Scientist: Which surface of the bacterial ferric uptake regulation protein does this antibody cover?

Colleague: A patch of helices and neighboring loops in its N-terminal half. Every structure and binding effect here is a computed prediction, not a measurement.

Scientist: The target sequence is: MESQNVKDTVRQIFTEYLNTNGHRKTPERYAILDTIYSIDGHFDIDTLYSLMADQENFRVSRATLYNTIILLINARLIIKHQFGNSSQYEKSYNRDTHHHQICTQCGQVIEFQNEELQHAIENTKLSRFNLTHYSLYMYGLCSKCDRANKRKKKNNNHKKEK

The starting Fv, numbered sequentially along each chain, is: VH: EVQLVESGGGLVQPGGSLRLSCAASGFDVLNNSIHWVRQAPGKGLEWVASILAYFDATYYADSVKGRFTISADTSKNTAYLQMNSLRAEDTAVYYCAREYDDSLDYWGQGTLVTVSS VL: DIQMTQSPSSLSASVGDRVTITCRASQRVYNDNLLAWYQQKPGKAPKLLIYSASSLESGVPSRFSGSRSGTDFTLTISSLQPEDFATYYCQQEDLDPVLTFGQGTKVEIK

Folding the sequences together gives this model.
């Protein structure tokens, strides 16, 4: 019920975007949109392609996926996340704001929620600006990579014993 | 208005190199696939290479793999085709074209590459 | 890898004639119908006529039409005009962004 109402709304938004910008309204584009709005969380192009290929003998080319992703980003119906060297995507309509911590060494991504941080960001006064959404990316080292680096540093720098 | 302008063609000896440019206006190279298509004198159209700059994805015809490199500079809104180890059979008019809604709706006027001793 | 076989390689026809050009894919094209038809006049870049197998590009005369039957794709000019002398190409995009053109059909008036 709620998910179907969101899907109907995003189809209408996408249709308006396609019309306004002179893009073709194809069944493949709407199938891609519907599939994306059934995914919870992040996805990459290969995952989306596999989901489309496995469902009811409906297949689209990678070219169609790439082109539709660009349209959906420009329509503000999905957002691109750059998690280190990995590009991932997420539906953006009516989603909670997401906070991400990203390991700069192994690329691990962990989503977190922090209501105090969200409140502070949303209540920030911006000059001549109506905030609609945000994404937060915090970069650092996960505990696993941090421990590995400290072990490597200790082994390599024996002369620094004091 | 959408426009594509090729440049960089000319006469080159076999084994030589050239870099072709495709300057785009009226749309962003970042958001649209760019294709190079060539046509040898009196012959048909042959696809050469594609770039999807948004995804850092490139594709090449088997006849040019390892010799040609397609790239884009999105800050200059320009795509490039670096052609190395050129052969006589690479002699052609080289077109760049925009892919819009799964077809090549705008083409440049082409630039002639002649590979001859 | 899809191969496109276009026929005939050339034809001669009179103004007012109905002209049919066929392009055959070596295997079934997927649901997204990534097939287009282009017109090229001597010394000019190709011009898009038909996209998605049967949809007419904006500004193209209605005498041009496209159709599909299985792996066979057809471009039809219902009443040939003097400005329609040109070479026509079909083009398909594979599952990857790899383009394949037919060999071309030269249409000569008279």
């Amino acid at each position: 019920m709620e998910s179907q109402n969101v899907k109907d709304t995003v189809r209408q938004i996408f249709t308006e975007y396609l019309n306004t910008n002179g893009h073709r309204k194809t069944p493949e584009r709407y199938a891609i949109l519907d599939t994306i709005y059934s995914i919870d969380g992040h996805f990459d192009i290969d995952t989306l392609y596999s989901l489309m290929a496995d469902q009811e003998n409906f297949r689209v080319s990678r070219a169609t996926l790439y082109n539709t992703i660009i349209l959906l980003i420009n329509a503000r119906l999905i957002i691109k996340h750059q998690f280190g060297n990995s590009s991932q995507y997420e539906k953006s309509y009516n989603r909670d704001t997401h906070h991400h911590q990203i390991c700069t060494q192994c690329g691990q991504v962990i989503e977190f929620q922090n209501e105090e941080l969200q409140h502070a960001i949303e209540n920030t006064k911006l000059s001549r600006f109506n905030l609609t959404h945000y994404s937060l990316y915090m970069y650092g080292l996960c505990s696993k990579c941090d421990r590995a680096n400290k072990r490597k540093k200790k082994n390599n720098n024996h002369k620094k014993e004091k | 208005e959408v426009q594509l302008v090729e440049s960089g063609g000319g006469l080159v000896q076999p084994g030589g190199s050239l870099r072709l440019s495709c300057a785009a206006s009226g749309f962003d190279v970042l958001n649209n696939s760019i294709h190079w298509v060539r046509q040898a004198p009196g012959k048909g159209l042959e696809w050469v290479a594609s770039i999807l700059a948004y995804f850092d994805a490139t594709y090449y015809a088997d006849s040019v793999k390892g010799r040609f490199t397609i790239s884009a500079d999105t800050s200059k809104n320009t795509a490039y085709l670096q052609m190395n180890s050129l052969r006589a059979e690479d002699t052609a008019v080289y077109y760049c074209a925009r892919e819009y809604d799964d077809s090549l709706d705008y083409w440049g006027q082409g630039t002639l590459v002649t590979v001859s001793s | 890898d899809i191969q496109m076989t276009q026929s005939p390689s050339s034809l001669s026809a009179s103004v007012g004639d109905r002209v049919t050009i066929t392009c055959r894919a070596s295997q079934r094209v997927y649901n997204d119908n990534l097939l287009a038809w282009y017109q090229q006049k001597p010394g000019k870049a190709p011009k898009l006529l038909i996209y998605s197998a049967s949809s007419l590009e904006s500004g193209v005369p209605s005498r041009f039409s496209g159709s599909r039957s299985g792996t066979d794709f057809t471009l039809t000019i219902s009443s040939l005009q003097p400005e329609d002398f040109a070479t026509y190409y079909c083009q398909q995009e594979d599952l990857d962004p790899v383009l394949t053109f037919g060999q071309g059909t030269k249409v000569e008036i008279k």

What happens with heavy-chain F55L and light-chain D32L?

Colleague: The starting template has no reliable pose, so the old contacts are unknown. The variant is predicted to diminish binding. Its placement is also uncertain, leaving no structural explanation.

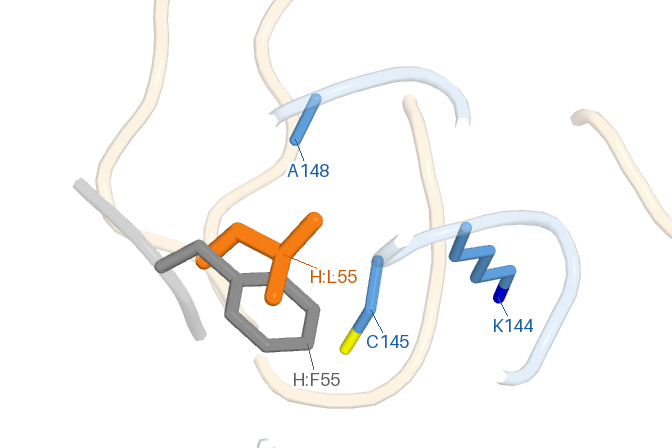
Heavy-chain F55L near target Lys144, Cys145 and Ala148, with the old binder overlaid on the new pose (old side chain gray, new orange, target residues blue). Each close-up shows one of several predicted models, with close polar atoms joined by dashes; a bond that most other predictions lack is treated as absent in the text.

Scientist: And heavy-chain N31D with light-chain Y30F?

Colleague: Again the old contacts are unknown. The calculation favors this variant, which becomes the template. A credible pose appears, with heavy-chain Asp31 grazing target Ile70 and Asn74 and light-chain Phe30 making no lasting contact. That hardly explains the gain.

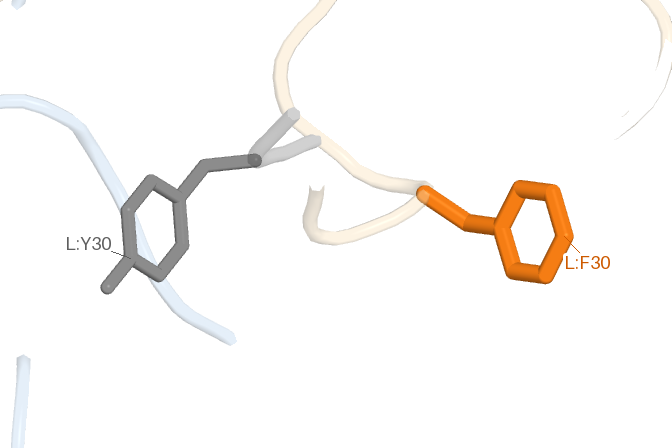
Light-chain Y30F, with the old binder overlaid on the new pose and no target residue close enough to draw.

Scientist: What about heavy-chain D102K with light-chain D32W?

Colleague: Heavy-chain Asp102 forms a salt bridge with target Arg29 and a hydrogen bond with Asn67. Light-chain Asp32 hydrogen-bonds to target Ser61 but lies near the like-charged Glu28. The variant is strongly disfavored, and its pose becomes unreliable. Lysine beside arginine may be repulsive, though the bulky tryptophan could also contribute.

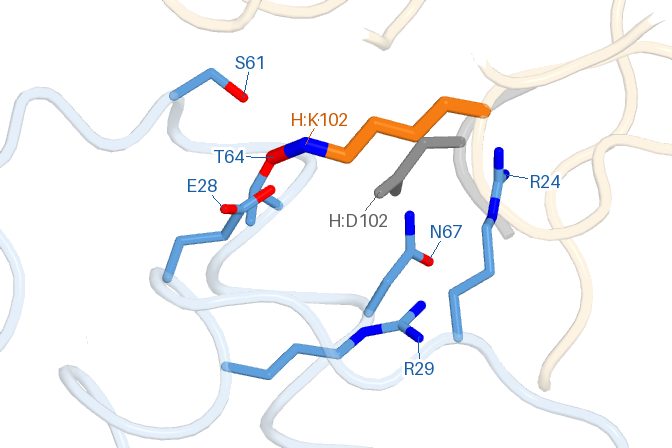
Heavy-chain D102K with target Arg24, Arg29 and Asn67.

Scientist: And heavy-chain D101Q/D102L?

Colleague: Besides Asp102's contacts, this affects Asp101, which pairs with target Arg24 and Arg29 and hydrogen-bonds to His23. Predicted binding is sharply diminished, with no dependable placement. Removing both acids probably leaves those arginines poorly compensated.

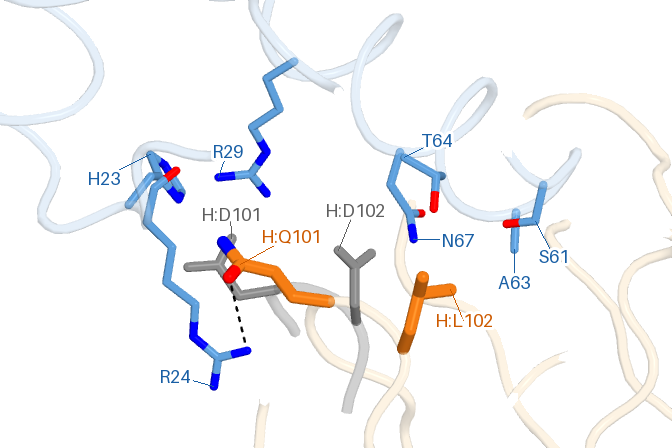
Heavy-chain D101Q/D102L with target His23, Arg24 and Arg29.

Scientist: How about heavy-chain Y100E/S103T with light-chain L95D?

Colleague: Heavy-chain Tyr100 rests against and hydrogen-bonds to target His23, while heavy-chain Ser103 grazes Arg24. Light-chain Leu95 lies against target Arg62, Ala63 and Tyr66. The combination is predicted to boost binding and becomes the template.

Glu100 keeps the His23 bond, bonds to Arg24's backbone and forms a salt bridge with Arg29. Thr103 hydrogen-bonds to Arg24. Asp95 pairs with Arg62, bonds to target Tyr49 and makes backbone bonds with Arg62 and Ala63. Acids plausibly suit this arginine-rich surface, although no change is isolated.

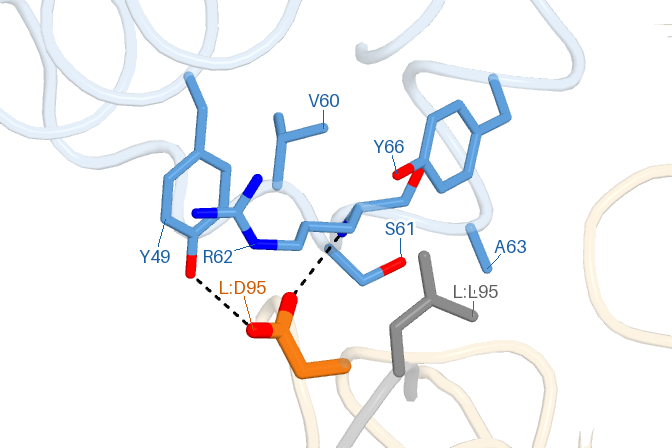
Light-chain L95D with target Tyr49, Arg62 and Ala63.

Scientist: What does heavy-chain F55V/E100T do?

Colleague: Phe55 nestles against target Tyr66, Ile69 and Ile70, and Glu100 holds the network just described. The calculation strongly disfavors the pair and cannot place it confidently. Valine covers less hydrophobic surface and threonine cannot form a salt bridge, so either might be responsible.

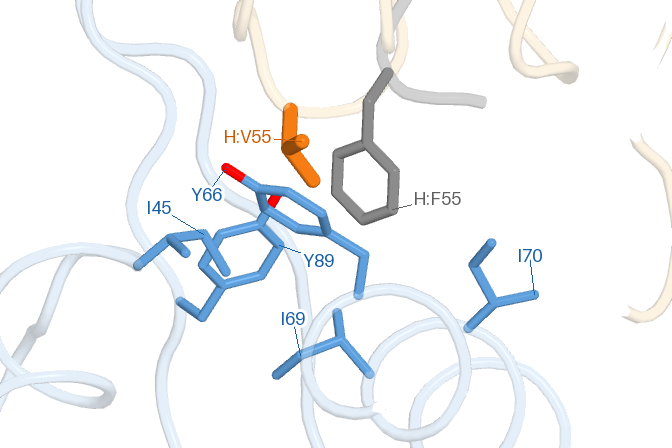
Heavy-chain F55V with target Tyr66, Ile69 and Ile70.

Scientist: And heavy-chain Y54F/F55Y with light-chain N31S?

Colleague: Heavy-chain Tyr54 lies against target Ile70, Ile73 and Lys80, beside Phe55's patch, and light-chain Asn31 touches target Glu28. Predicted binding is essentially unchanged, so the template stays. Phe54 keeps the same partners, suggesting the hydroxyl is dispensable. Tyr55 trades target Ile69 for Ile45 and bonds to Tyr66's backbone, while Ser31 bonds to target Arg59's backbone.

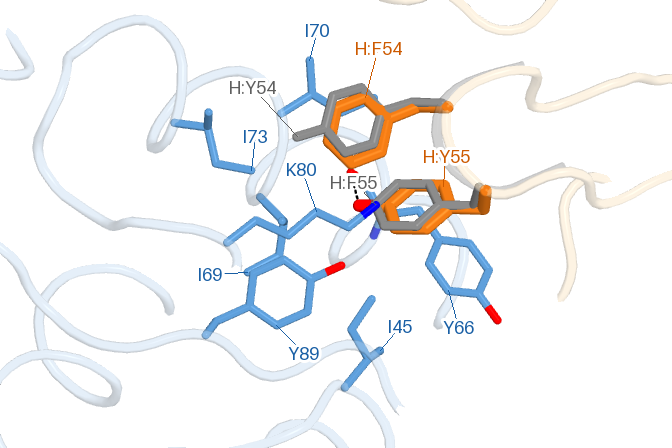
Heavy-chain Y54F/F55Y with target Ile45, Tyr66, Ile70, Ile73 and Lys80.

Scientist: What about light-chain N33L/P97R?

Colleague: Asn33 brushes target Glu28, and Pro97 sits against Ala63. This variant is disfavored. Leu33 finds no stable partner, and although Arg97 still touches Ala63, neighboring light-chain Asp95 loses a backbone bond to target Arg62. Proline may help hold that loop in shape.

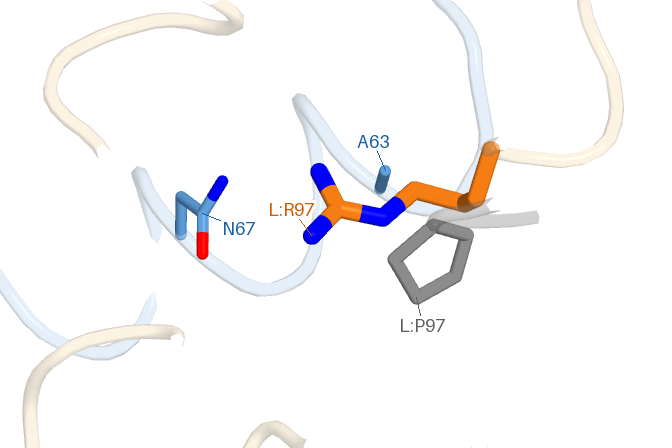
Light-chain P97R with target Ala63 and Asn67.

Scientist: And heavy-chain F55D with light-chain D95F?

Colleague: These replace the ring against target Tyr66, Ile69 and Ile70 and the acid at Tyr49 and Arg62. The exchange is predicted to diminish binding. Asp55 pairs with Arg62 and bonds to Tyr66 but leaves the isoleucines. Phe95 covers Tyr49 and Arg62 without the salt bridge. Each site seems to prefer its previous chemistry.

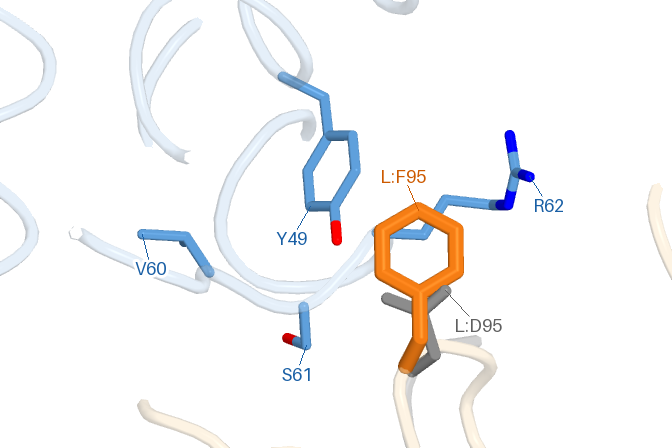
Light-chain D95F with target Tyr49, Val60, Ser61 and Arg62.

Scientist: How does heavy-chain D31A/F55W/E100P with light-chain Y51L fare?

Colleague: Alongside the Phe55 and Glu100 contacts, heavy-chain Asp31 touches target Ile70 and bonds to Asn74, and light-chain Tyr51 rests against Arg24. The calculation strongly disfavors it. Ala31 loses the hydrogen bond, and Pro100 makes only a backbone bond to target Arg29. Trp55 reaches target Ile45 and Tyr89 but leaves Ile70, while Leu51 still touches Arg24. The lost polar contacts are a likely cost, though blame cannot be divided.

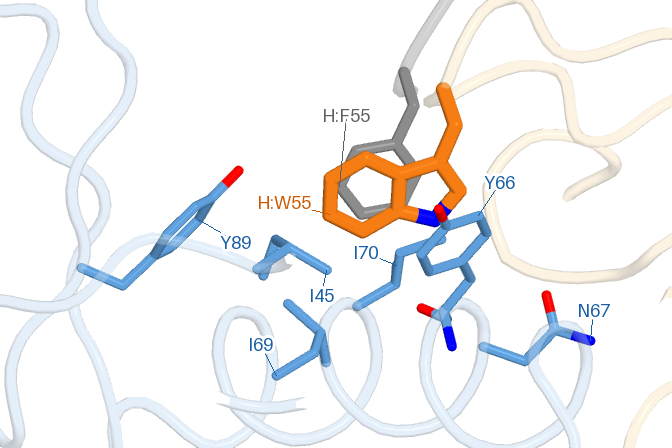
Heavy-chain F55W with target Ile45, Tyr66, Ile69 and Tyr89.

Scientist: What about heavy-chain Y54F/F55Y/A57L with light-chain N31S?

Colleague: Heavy-chain Ala57 has no lasting target contact, and the others start with the partners already described. This variant is favored and becomes the template. Phe54 and Tyr55 sit as they did in the earlier combination, Ser31 skims target Arg59, and Leu57 reaches target Tyr66. That combination was neutral without A57L, so leucine appears to supply the gain in this background, probably by covering more of Tyr66.

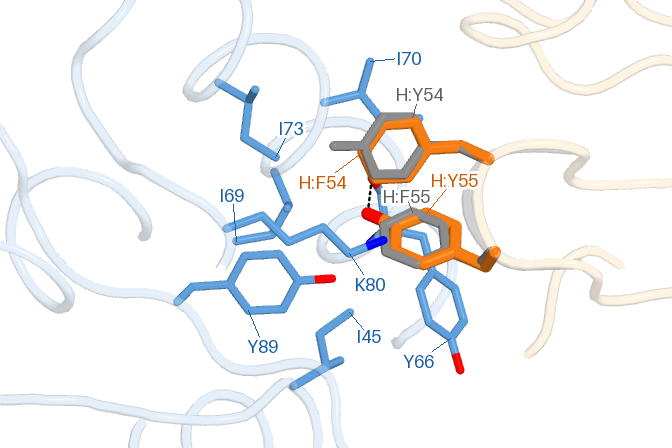
Heavy-chain Y54F/F55Y with target Ile45, Tyr66, Ile70 and Ile73.

Scientist: And heavy-chain Y55P/T103W?

Colleague: Tyr55 contacts target Ile45, Tyr66 and Ile70, and Thr103 bonds to Arg24. The pair is predicted to diminish binding greatly, leaving no trustworthy pose. Proline may distort its loop, and tryptophan may crowd Arg24.

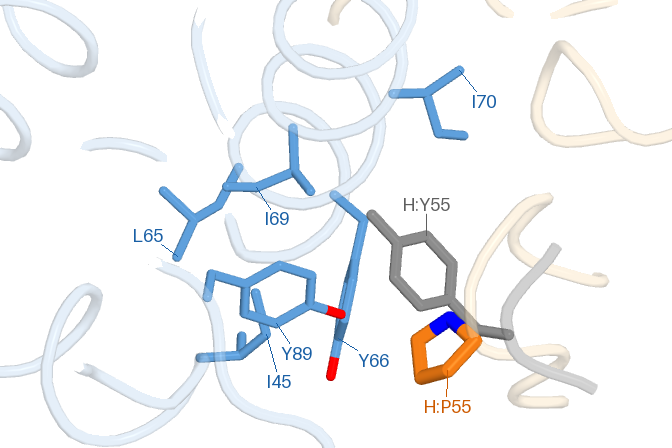
Heavy-chain Y55P with target Ile45, Tyr66 and Ile70.

Scientist: What of heavy-chain T103P with light-chain F30Y?

Colleague: Thr103 has that Arg24 bond, and light-chain Phe30 now lies against target Arg59 and Ser61. The variant is disfavored. Tyr30 keeps those partners, but Pro103 only grazes Arg24, and heavy-chain Glu99 loses its bond to target Asn67. Proline may disturb the loop's hydrogen bonding, despite new salt bridges nearby.

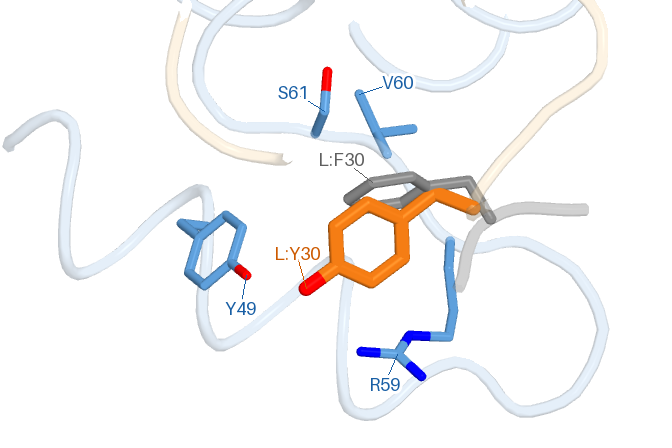
Light-chain F30Y with target Arg59, Val60 and Ser61.

Scientist: And heavy-chain Y55I/Y59K?

Colleague: Tyr55 fills its hydrophobic patch and bonds to target Tyr66's backbone, while Tyr59 just brushes Tyr66. The calculation strongly disfavors this variant and gives it no reliable placement. Isoleucine may fit less well than a ring, and lysine adds positive charge to a binder facing arginines.

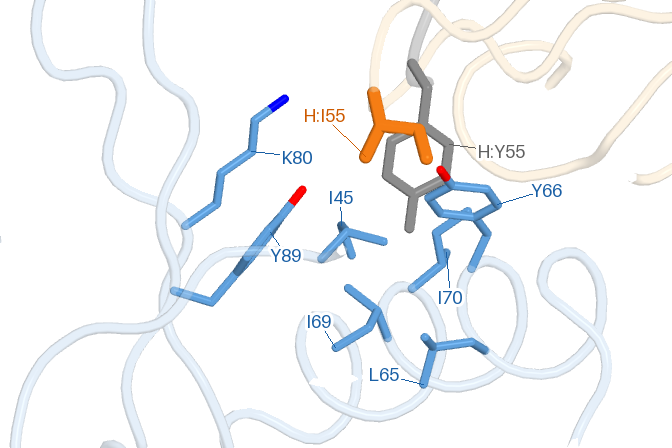
Heavy-chain Y55I with target Ile45, Tyr66 and Ile70.

Scientist: How about heavy-chain S33M/F54G with light-chain F30Y?

Colleague: Heavy-chain Ser33 skims target Asn67, and heavy-chain Phe54 covers Ile70, Ile73 and Lys80. Light-chain Phe30 touches target Arg59 and Ser61. Predicted binding is greatly diminished, and the pose is uncertain. Glycine removes a whole ring's packing, a plausible but unisolated cause.

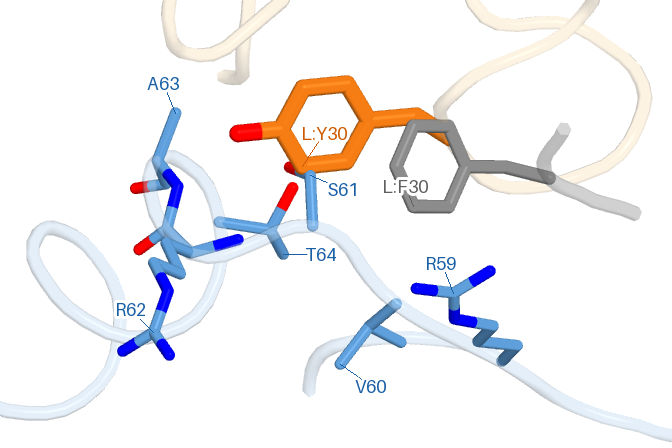
Light-chain F30Y with target Arg59, Val60 and Ser61, the variant overlaid on the earlier design's pose.

Scientist: And heavy-chain D101L with light-chain Y51H?

Colleague: Heavy-chain Asp101 now leans against target Arg24 and Arg29 without a salt bridge, and light-chain Tyr51 also touches Arg24. The calculation is about indifferent, so the template stays. Leu101 contacts target Thr26, Arg29 and Thr64, while His51 touches and hydrogen-bonds to Arg24. Charge at 101 seems dispensable here, perhaps because heavy-chain Glu100 pairs with Arg29.

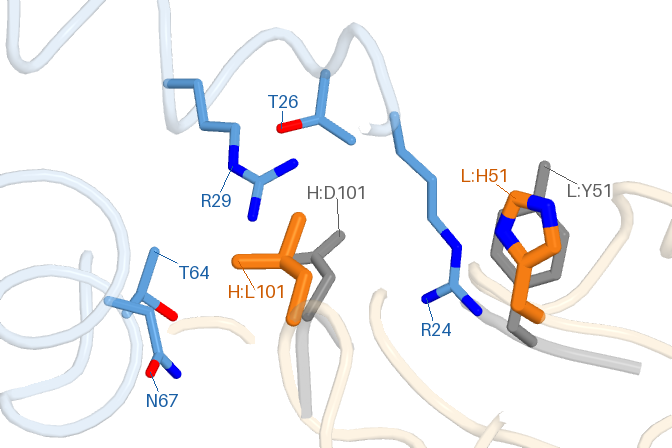
Heavy-chain D101L and light-chain Y51H with target Arg24, Thr26, Arg29 and Thr64.

Scientist: What about light-chain L34Q/Y51W?

Colleague: Leu34 lightly touches target Ser61 and Thr64, and Tyr51, a framework residue, rests against Arg24. The pair is predicted to boost binding and is carried forward. Gln34 grazes target Glu28, and Trp51 stays against Arg24. A larger ring could interact better with arginine, but the contacts do not settle which change helps.

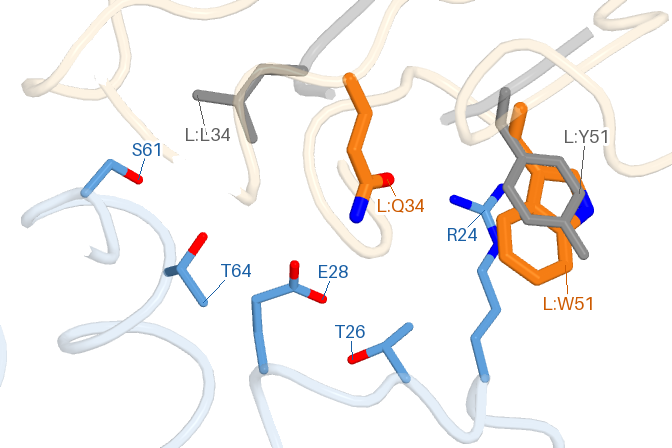
Light-chain L34Q/Y51W with target Arg24, Glu28, Ser61 and Thr64.

Scientist: Which design is best overall?

Colleague: That last variant, strongly favored over the start and with a confidently predicted interface: VH: EVQLVESGGGLVQPGGSLRLSCAASGFDVLDNSIHWVRQAPGKGLEWVASILAFYDLTYYADSVKGRFTISADTSKNTAYLQMNSLRAEDTAVYYCAREEDDTLDYWGQGTLVTVSS VL: DIQMTQSPSSLSASVGDRVTITCRASQRVFSDNQLAWYQQKPGKAPKLLIWSASSLESGVPSRFSGSRSGTDFTLTISSLQPEDFATYYCQQEDDDPVLTFGQGTKVEIK

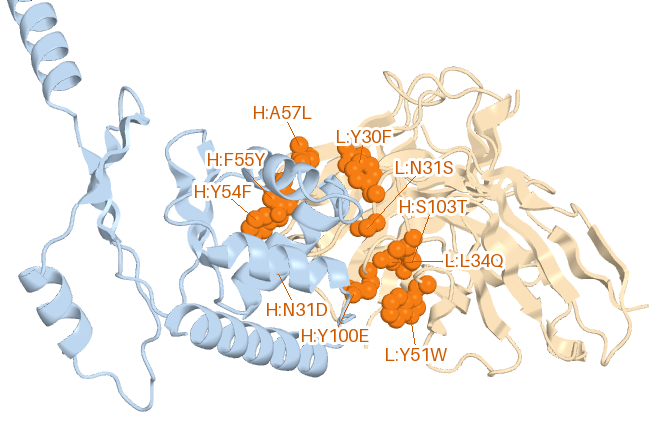
The final complex, with the target pale blue, the binder pale orange and side chains that differ from the start as orange spheres.

Scientist: So what does this target want from a binder?

Colleague: The predictions favor acids facing its arginines: heavy-chain Glu100 at target Arg24 and Arg29, and light-chain Asp95 at Arg62 and Tyr49. They favor heavy-chain Phe54, Tyr55 and Leu57 over the hydrophobic patch of target Ile45, Tyr66, Ile70 and Ile73. Light-chain Trp51 and Phe30 add rings against target Arg24 and Arg59. Heavy-chain Asp31, Glu99 and Thr103 supply hydrogen bonds to target Asn74, Asn67 and Arg24, respectively.

They disfavor variants that remove the rings at heavy-chain 54 or 55, strip the acids at heavy-chain 100 or 102 or light-chain 95, or introduce proline, lysine or arginine into the contacting loops. Those changes all come in combinations, so each warning is an inference.